Interviewer: What is the target?

Designer: NADPH-dependent 7-cyano-7-deazaguanine reductase, possibly just one domain of it. The binder is a nanobody.

Interviewer: The target sequence is: MKDKQKILEVFPNPQPDRDYTIIHTSPEFTSVCPKTGQPDFAIIDLEYIPDEVCVELKSYKFYLGSYRNDGIYFEAVTNNILNDLVAVLQPRYIKITANWNPRGGISSVVIVEHTK

The starting nanobody is: QVQLVESGGGLVQPGGSLRLSCAASGFDFDIGLVAWFRQAPGKEREGVSWLSGKGNDVTYVDSVKDRFTISRHNANNTVYLQMNMLKPEDTAIYYCAALQKRRDGDVTRYKLYWGQGTQVTVSS

Where is the site?

Designer: Mainly along the target's N-terminal stretch. Numbering each chain sequentially, binder Phe37 and Trp50 pack around target Pro12 and Pro14, while binder Glu44 and Arg45 form salt bridges with target Arg18 and Asp17. All structures and outcomes here are computed, with no experimental confirmation.

Interviewer: Call the best design so far the template. Is binding impaired by p.Leu99Phe/p.Val107Phe/p.Leu112Tyr, in CDR3?

Designer: Yes, predicted binding is impaired. Phe99 adds target Pro12 and Glu52 to its Val53 contact, Tyr112 gains a hydrogen bond to target Gln90, and Phe107 remains peripheral. These richer contacts don't explain the loss.

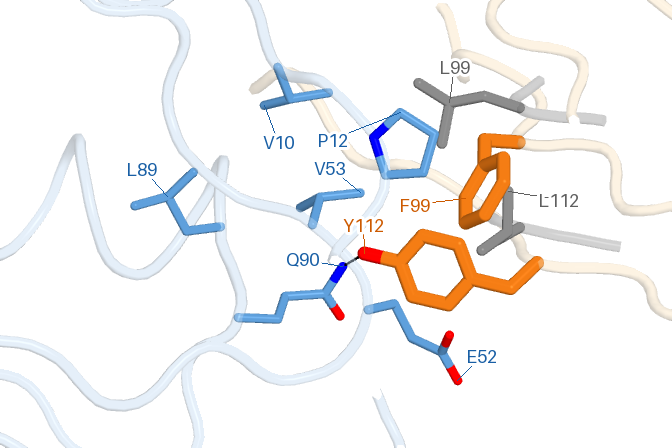
Mutations p.Leu112Tyr/p.Leu99Phe near target Pro12, Glu52, Val53 and Gln90, with old side chains gray, new ones orange and target residues blue. The close-ups each come from a single predicted structure, whose polar contacts are dashed; a bond that most other predictions lack is treated as absent in the text.

Interviewer: Does p.Leu33Ala/p.Ala35Pro/p.Tyr110Thr reduce binding?

Designer: Yes, sharply in the prediction, which finds no reliable pose. CDR1's Leu33 packs against target Phe11 and Pro12, and binder Tyr110 against target Val10 and Val88. Shrinking both probably sacrifices hydrophobic contact, and proline may also distort the backbone.

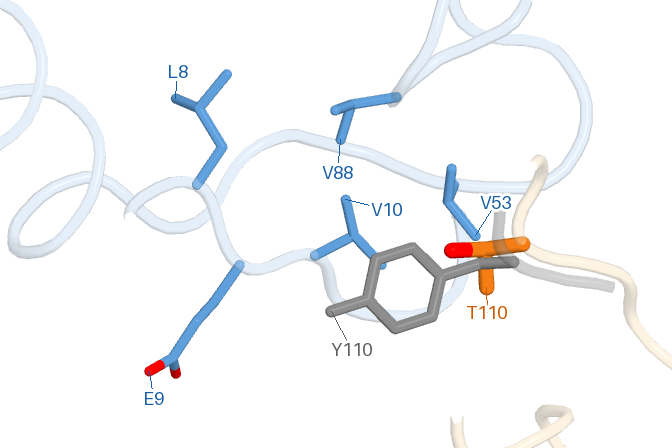
Mutation p.Tyr110Thr near target Val10 and Val88.

Interviewer: Statement: p.Val107Leu/p.Tyr110Asp/p.Leu112Lys would impair recognition. True?

Designer: True, predicted recognition suffers badly, and the pose is uncertain. Burying Asp110 against the target's valines would be costly, though replacing Leu112, which rests on target Glu52, may contribute.

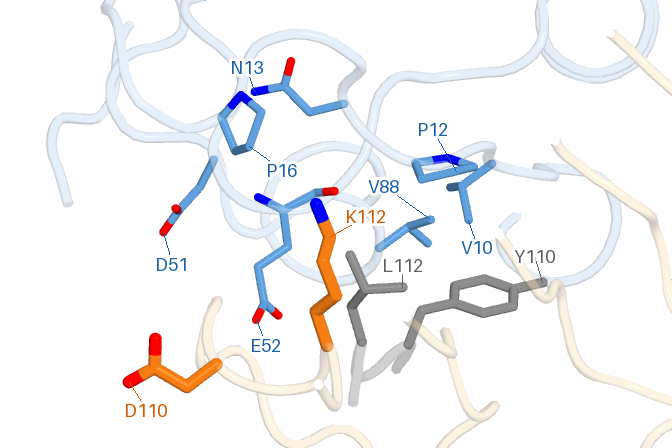
Mutations p.Tyr110Asp/p.Leu112Lys laid onto the earlier pose, near target Val10, Glu52 and Val88.

Interviewer: Predict the outcome of p.Arg103Ile/p.Thr108Ile/p.Lys111Glu on complex formation.

Designer: It is predicted to be essentially unaffected. Ile103 removes a positive charge near target Lys6, and Ile108 packs against that lysine, but binder position 111 loses its salt bridge to target Glu52. Gains and losses may cancel.

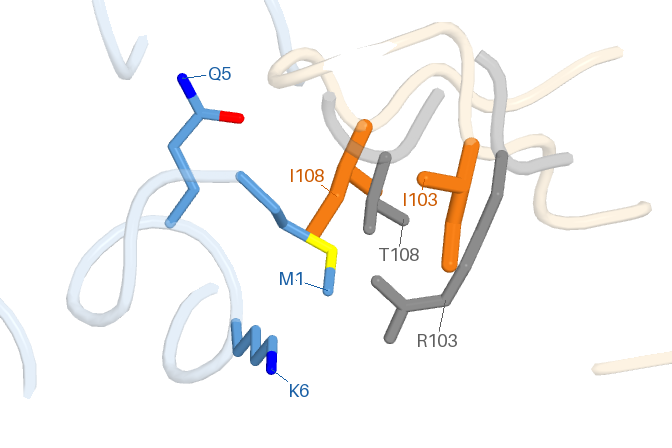
Mutations p.Thr108Ile/p.Arg103Ile near target Met1, Gln5 and Lys6.

Interviewer: Your verdict on p.Leu33Phe/p.Arg103Trp/p.Thr108Ala: help, hindrance or neither?

Designer: Neither, by the prediction. Phe33 extends its packing to target Val10, Trp103 leans on target Lys6, and Ala108 forms a backbone hydrogen bond to target Gln5, all without a clear benefit.

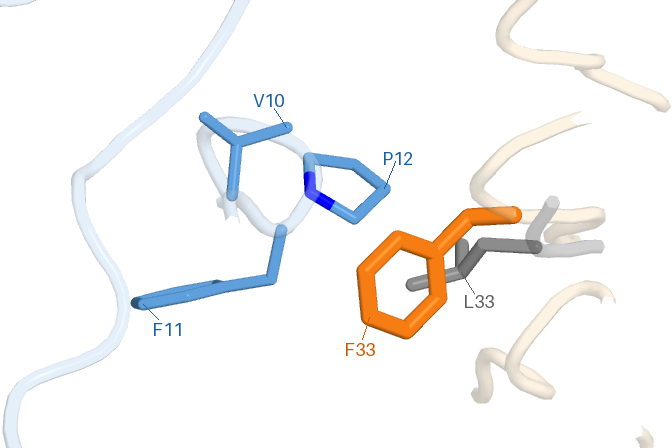
Mutation p.Leu33Phe beside target Val10, Phe11 and Pro12.

Interviewer: Is binding impaired by p.Arg103Ile/p.Lys111Arg?

Designer: No, predicted binding is preserved. The like-charge pairing with target Lys6 disappears, while Arg111 only grazes target Glu52. That salt bridge seems dispensable, at least alongside Ile103.

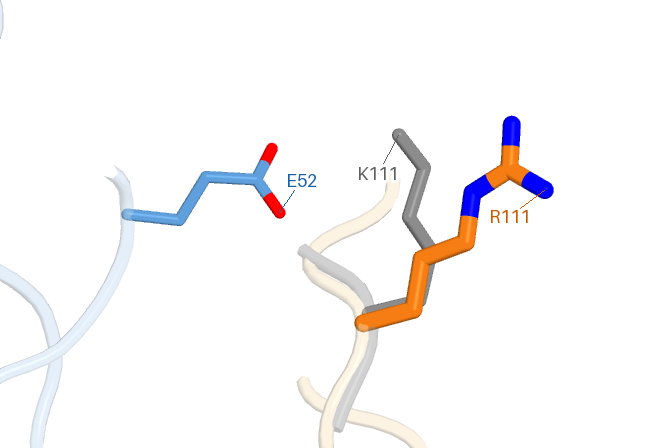
Mutation p.Lys111Arg near target Glu52.

Interviewer: Does p.Val107Gly/p.Thr108Val/p.Tyr110Phe reduce binding?

Designer: No, it increases predicted binding, and this becomes the template. Phe110 keeps the packing on target Val10 and Val88 without tyrosine's hydroxyl. Val108 packs against target Gln5 and hydrogen-bonds to it through the backbone, where threonine makes only glancing contact. Gly107 may let the loop settle, but the credit can't be divided.

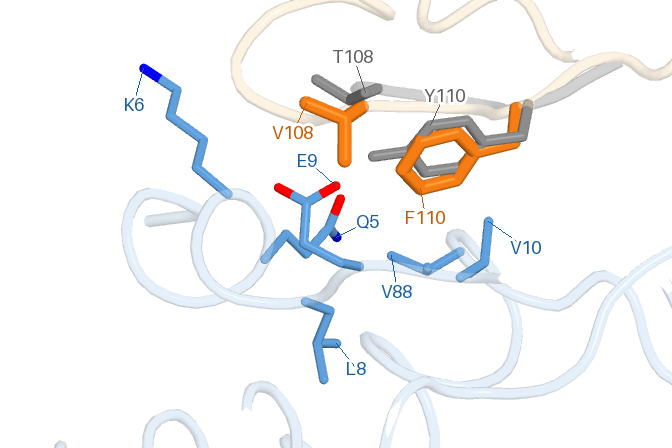
Mutations p.Tyr110Phe/p.Thr108Val near target Gln5, Val10 and Val88.

Interviewer: Statement: p.Leu99Ala/p.Asp106Val would impair recognition. True?

Designer: True, according to the prediction. In this template, Leu99 packs on target Val10 and Asp106 on target Lys2. Alanine appears too short to reach, and Val106 merely brushes the lysine.

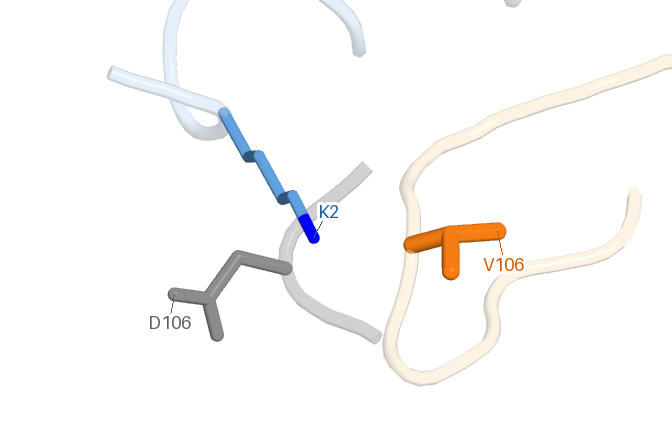
Mutation p.Asp106Val near target Lys2, with the old binder laid onto the new pose.

Interviewer: What does p.Arg103Tyr/p.Asp106Glu do to complex formation?

Designer: Little, as modelled. Tyr103 replaces repulsion with packing at target Lys6. Glu106 loosens the contact with target Lys2, but binder Gly105 gains a backbone hydrogen bond there, perhaps compensating.

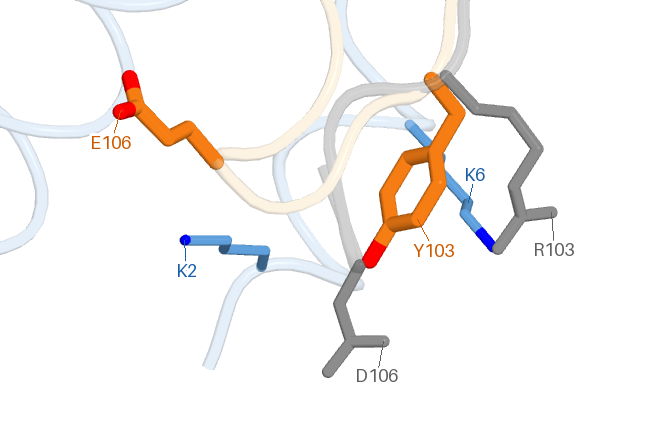
Mutations p.Asp106Glu/p.Arg103Tyr near target Lys2 and Lys6, with the old binder laid onto the new pose.

Interviewer: Is p.Lys101Ile/p.Arg109Leu a help, a hindrance or neither?

Designer: A predicted hindrance. Ile101 loses lysine's light contact with target Glu9, and Leu109 cannot make arginine's hydrogen bond to target Gln90. Either polar loss could matter.

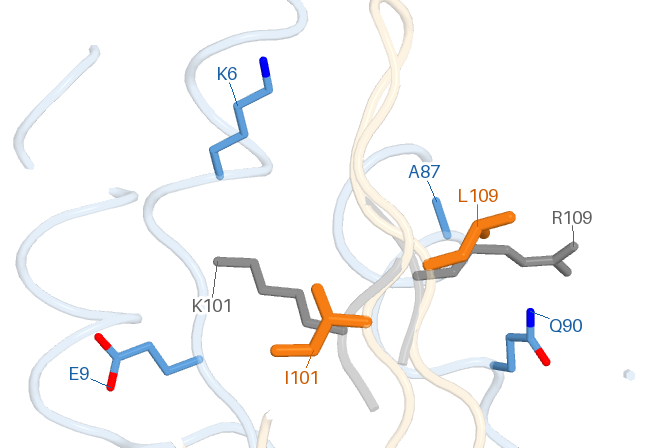
Mutations p.Arg109Leu/p.Lys101Ile near target Glu9 and Gln90.

Interviewer: Is binding impaired by p.Asp28Thr/p.Lys101Arg/p.Val108Leu?

Designer: Yes, in the prediction. Arg101 gains a hydrogen bond to the backbone of target Leu8, but Leu108 trades valine's hold on target Gln5 for packing on Lys6, and binder Asp106 slips off target Lys2. Binder position 28 makes no lasting contact either way.

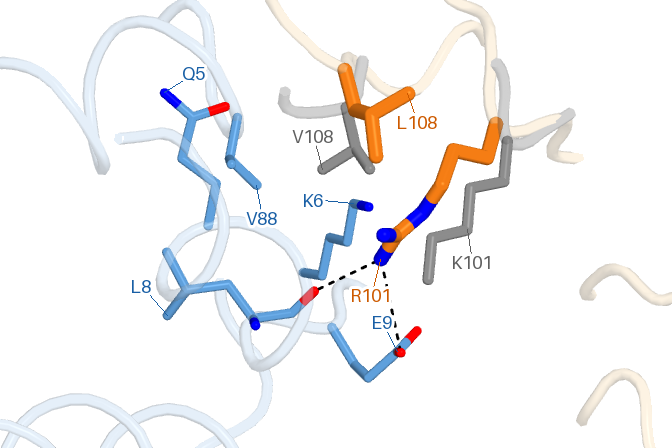
Mutations p.Val108Leu/p.Lys101Arg near target Gln5, Lys6 and Leu8.

Interviewer: Does p.Leu99Gly/p.Asp106Gly/p.Arg109Lys reduce binding?

Designer: Yes, it reduces predicted binding. The mutated positions give up their respective holds on target Val10, Lys2 and Gln90. Binder Leu33 and Val108 lose contacts too, suggesting a wider loosening.

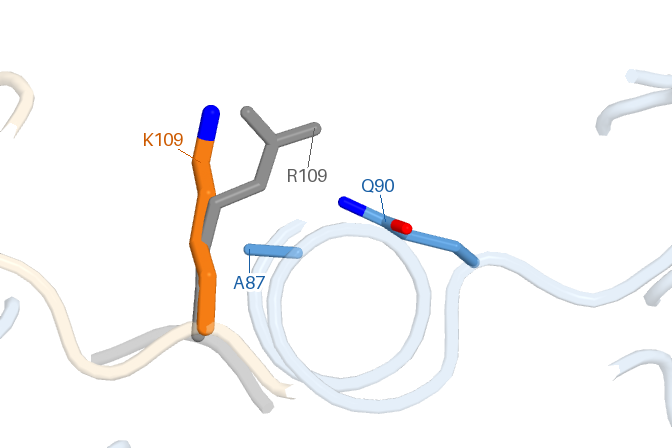
Mutation p.Arg109Lys near target Ala87 and Gln90.

Interviewer: Statement: p.Asp106Asn/p.Val108Leu/p.Phe110Lys would impair recognition. True?

Designer: True, and the predicted loss is large. Lys110 hydrogen-bonds to the backbone of target Leu8 but abandons Val10 and Val88, probably a poor exchange. Asn106 and Leu108 also lose their grip on target Lys2 and Gln5.

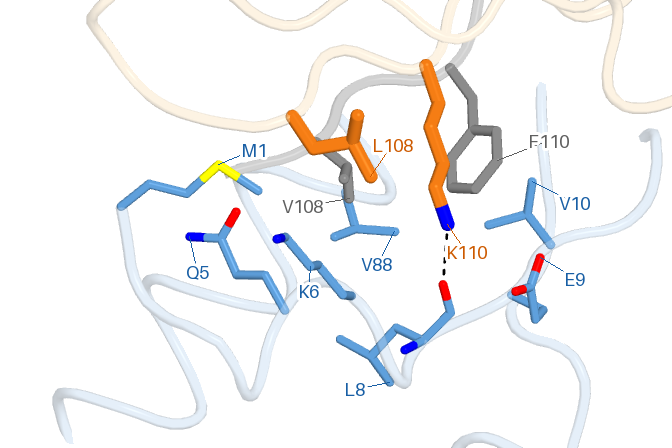
Mutations p.Phe110Lys/p.Val108Leu near target Gln5, Leu8, Val10 and Val88.

Interviewer: Predict the outcome of p.Leu99Ile/p.Arg109Leu on complex formation.

Designer: It is predicted to stay about level. Ile99 keeps target Val10 and adds Phe11, Pro12 and Val53, while Leu109 loses the bond to target Gln90. Either the packing compensates, or the earlier setback with Leu109 owes more to Ile101.

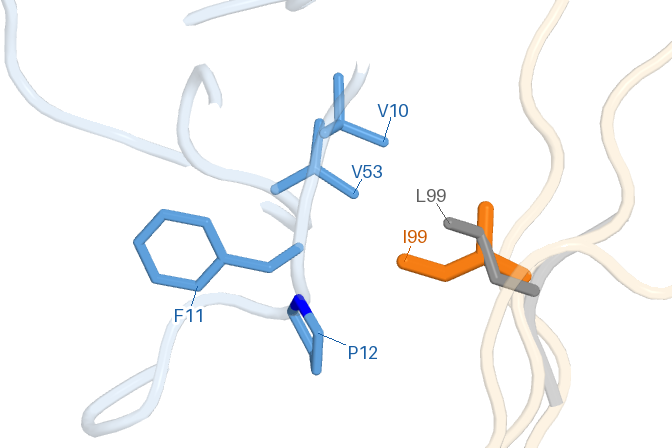
Mutation p.Leu99Ile among target Val10, Phe11, Pro12 and Val53.

Interviewer: And your verdict on p.Arg103Ile/p.Gly107Glu?

Designer: A predicted help, giving a new template. Glu107 forms a salt bridge with target Lys2, which glycine only skims, and Ile103 removes the positive charge beside target Lys6. Both plausibly suit this lysine-rich end, though Ile103 brings no net gain in the earlier combinations.

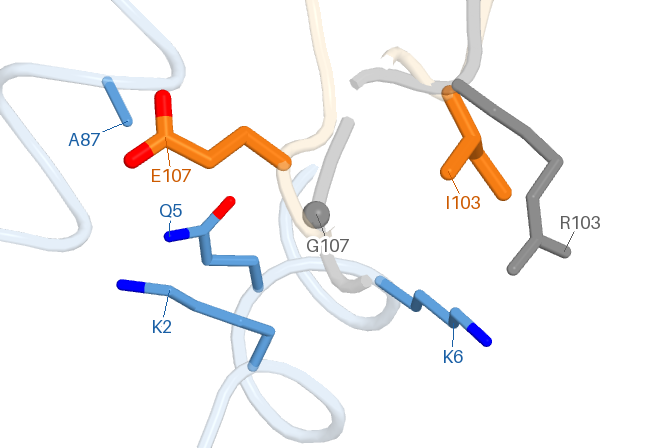
Mutations p.Gly107Glu/p.Arg103Ile near target Lys2 and Lys6.

Interviewer: Is binding impaired by p.Leu33Tyr/p.Lys101Arg/p.Glu107Gly?

Designer: Not at all; predicted binding is enhanced, and the template takes all three. Tyr33 spans target Val10, Phe11 and Pro12, where leucine in the preceding template packs only on Pro12. Arg101 swaps a salt bridge with target Glu9 for a hydrogen bond to the backbone of Lys6, and Gly107 surrenders the bridge to target Lys2. Broader packing may outweigh those losses, although the similar Phe33 comes out level in its own trial.

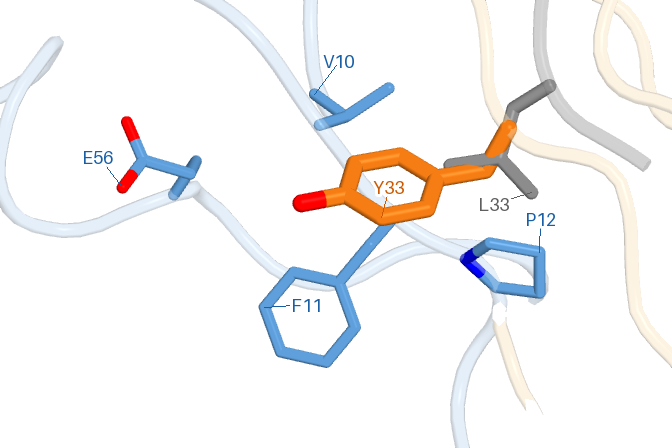
Mutation p.Leu33Tyr beside target Val10, Phe11 and Pro12.

Interviewer: Does p.Phe110Leu/p.Leu112Ile reduce binding?

Designer: Yes, predicted binding falls steeply. Leu110 still meets target Val10 and Val88, and Ile112 still meets target Pro12 and Glu52, so the contacts don't explain it. The flat ring or leucine's particular branching may matter.

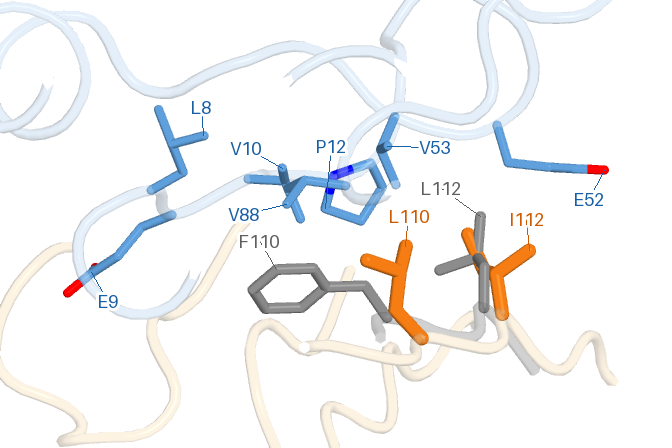
Mutations p.Phe110Leu/p.Leu112Ile near target Val10, Pro12, Glu52 and Val88.

Interviewer: Statement: p.Leu99Trp/p.Leu112Tyr would impair recognition. True?

Designer: True, severely so in the prediction. Trp99 shifts from target Val10 to Pro12, Tyr112 shifts from target Pro12 to Val53, and binder Trp50 loses its hydrogen bond to the backbone of target Pro12. As in the first trial, these rings may be too bulky.

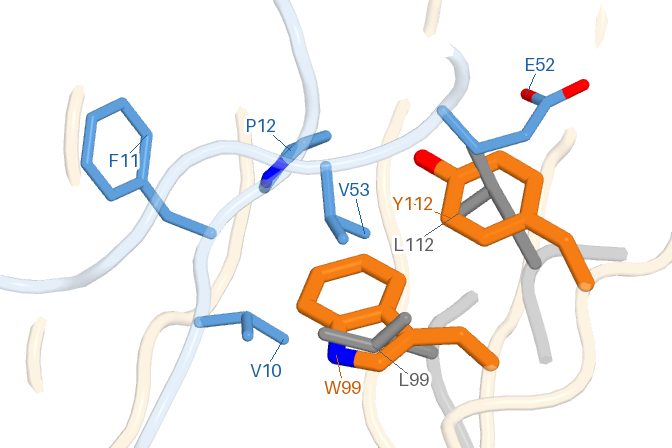
Mutations p.Leu99Trp/p.Leu112Tyr near target Val10, Pro12 and Val53.

Interviewer: Which design comes out best?

Designer: The template carrying p.Leu33Tyr/p.Lys101Arg/p.Arg103Ile/p.Val107Gly/p.Thr108Val/p.Tyr110Phe relative to the start. Its predicted binding is far better, with a confidently modelled interface.

Its sequence is: QVQLVESGGGLVQPGGSLRLSCAASGFDFDIGYVAWFRQAPGKEREGVSWLSGKGNDVTYVDSVKDRFTISRHNANNTVYLQMNMLKPEDTAIYYCAALQRRIDGDGVRFKLYWGQGTQVTVSS

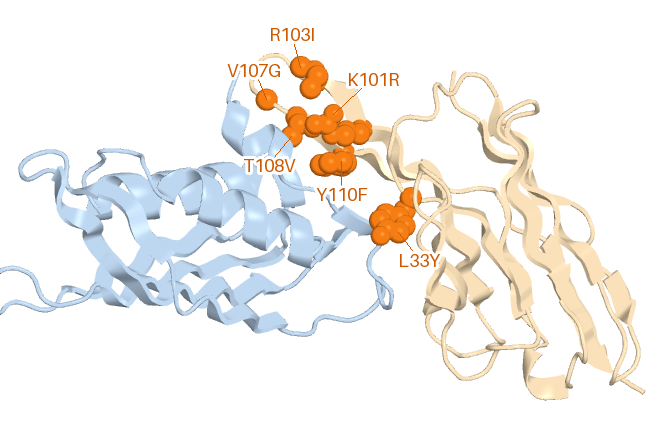
The final complex, with the target pale blue, the binder pale orange and side chains differing from the start as orange spheres.

Interviewer: So what does this target want from a binder?

Designer: The predictions favour hydrophobic cover over target Val10 to Pro14 and Val88. That means an aromatic at binder position 110, tyrosine at 33, a medium aliphatic at 99 and leucine at 112. Binder Val108 suits target Gln5, Arg101 reaches the target's backbone, and uncharged Ile103 sits against target Lys6. Binder Phe37, Glu44, Arg45, Gly47 and Trp50 hold target Pro12 to Arg18, though no trial varies them.

The predictions disfavour charged or non-aromatic residues at binder position 110, tiny or bulky ones at 99, leucine at 108 and the replacements tried at 112. Since mutations always come in groups, each preference is an inference, and extra contacts alone are no guarantee of a better prediction.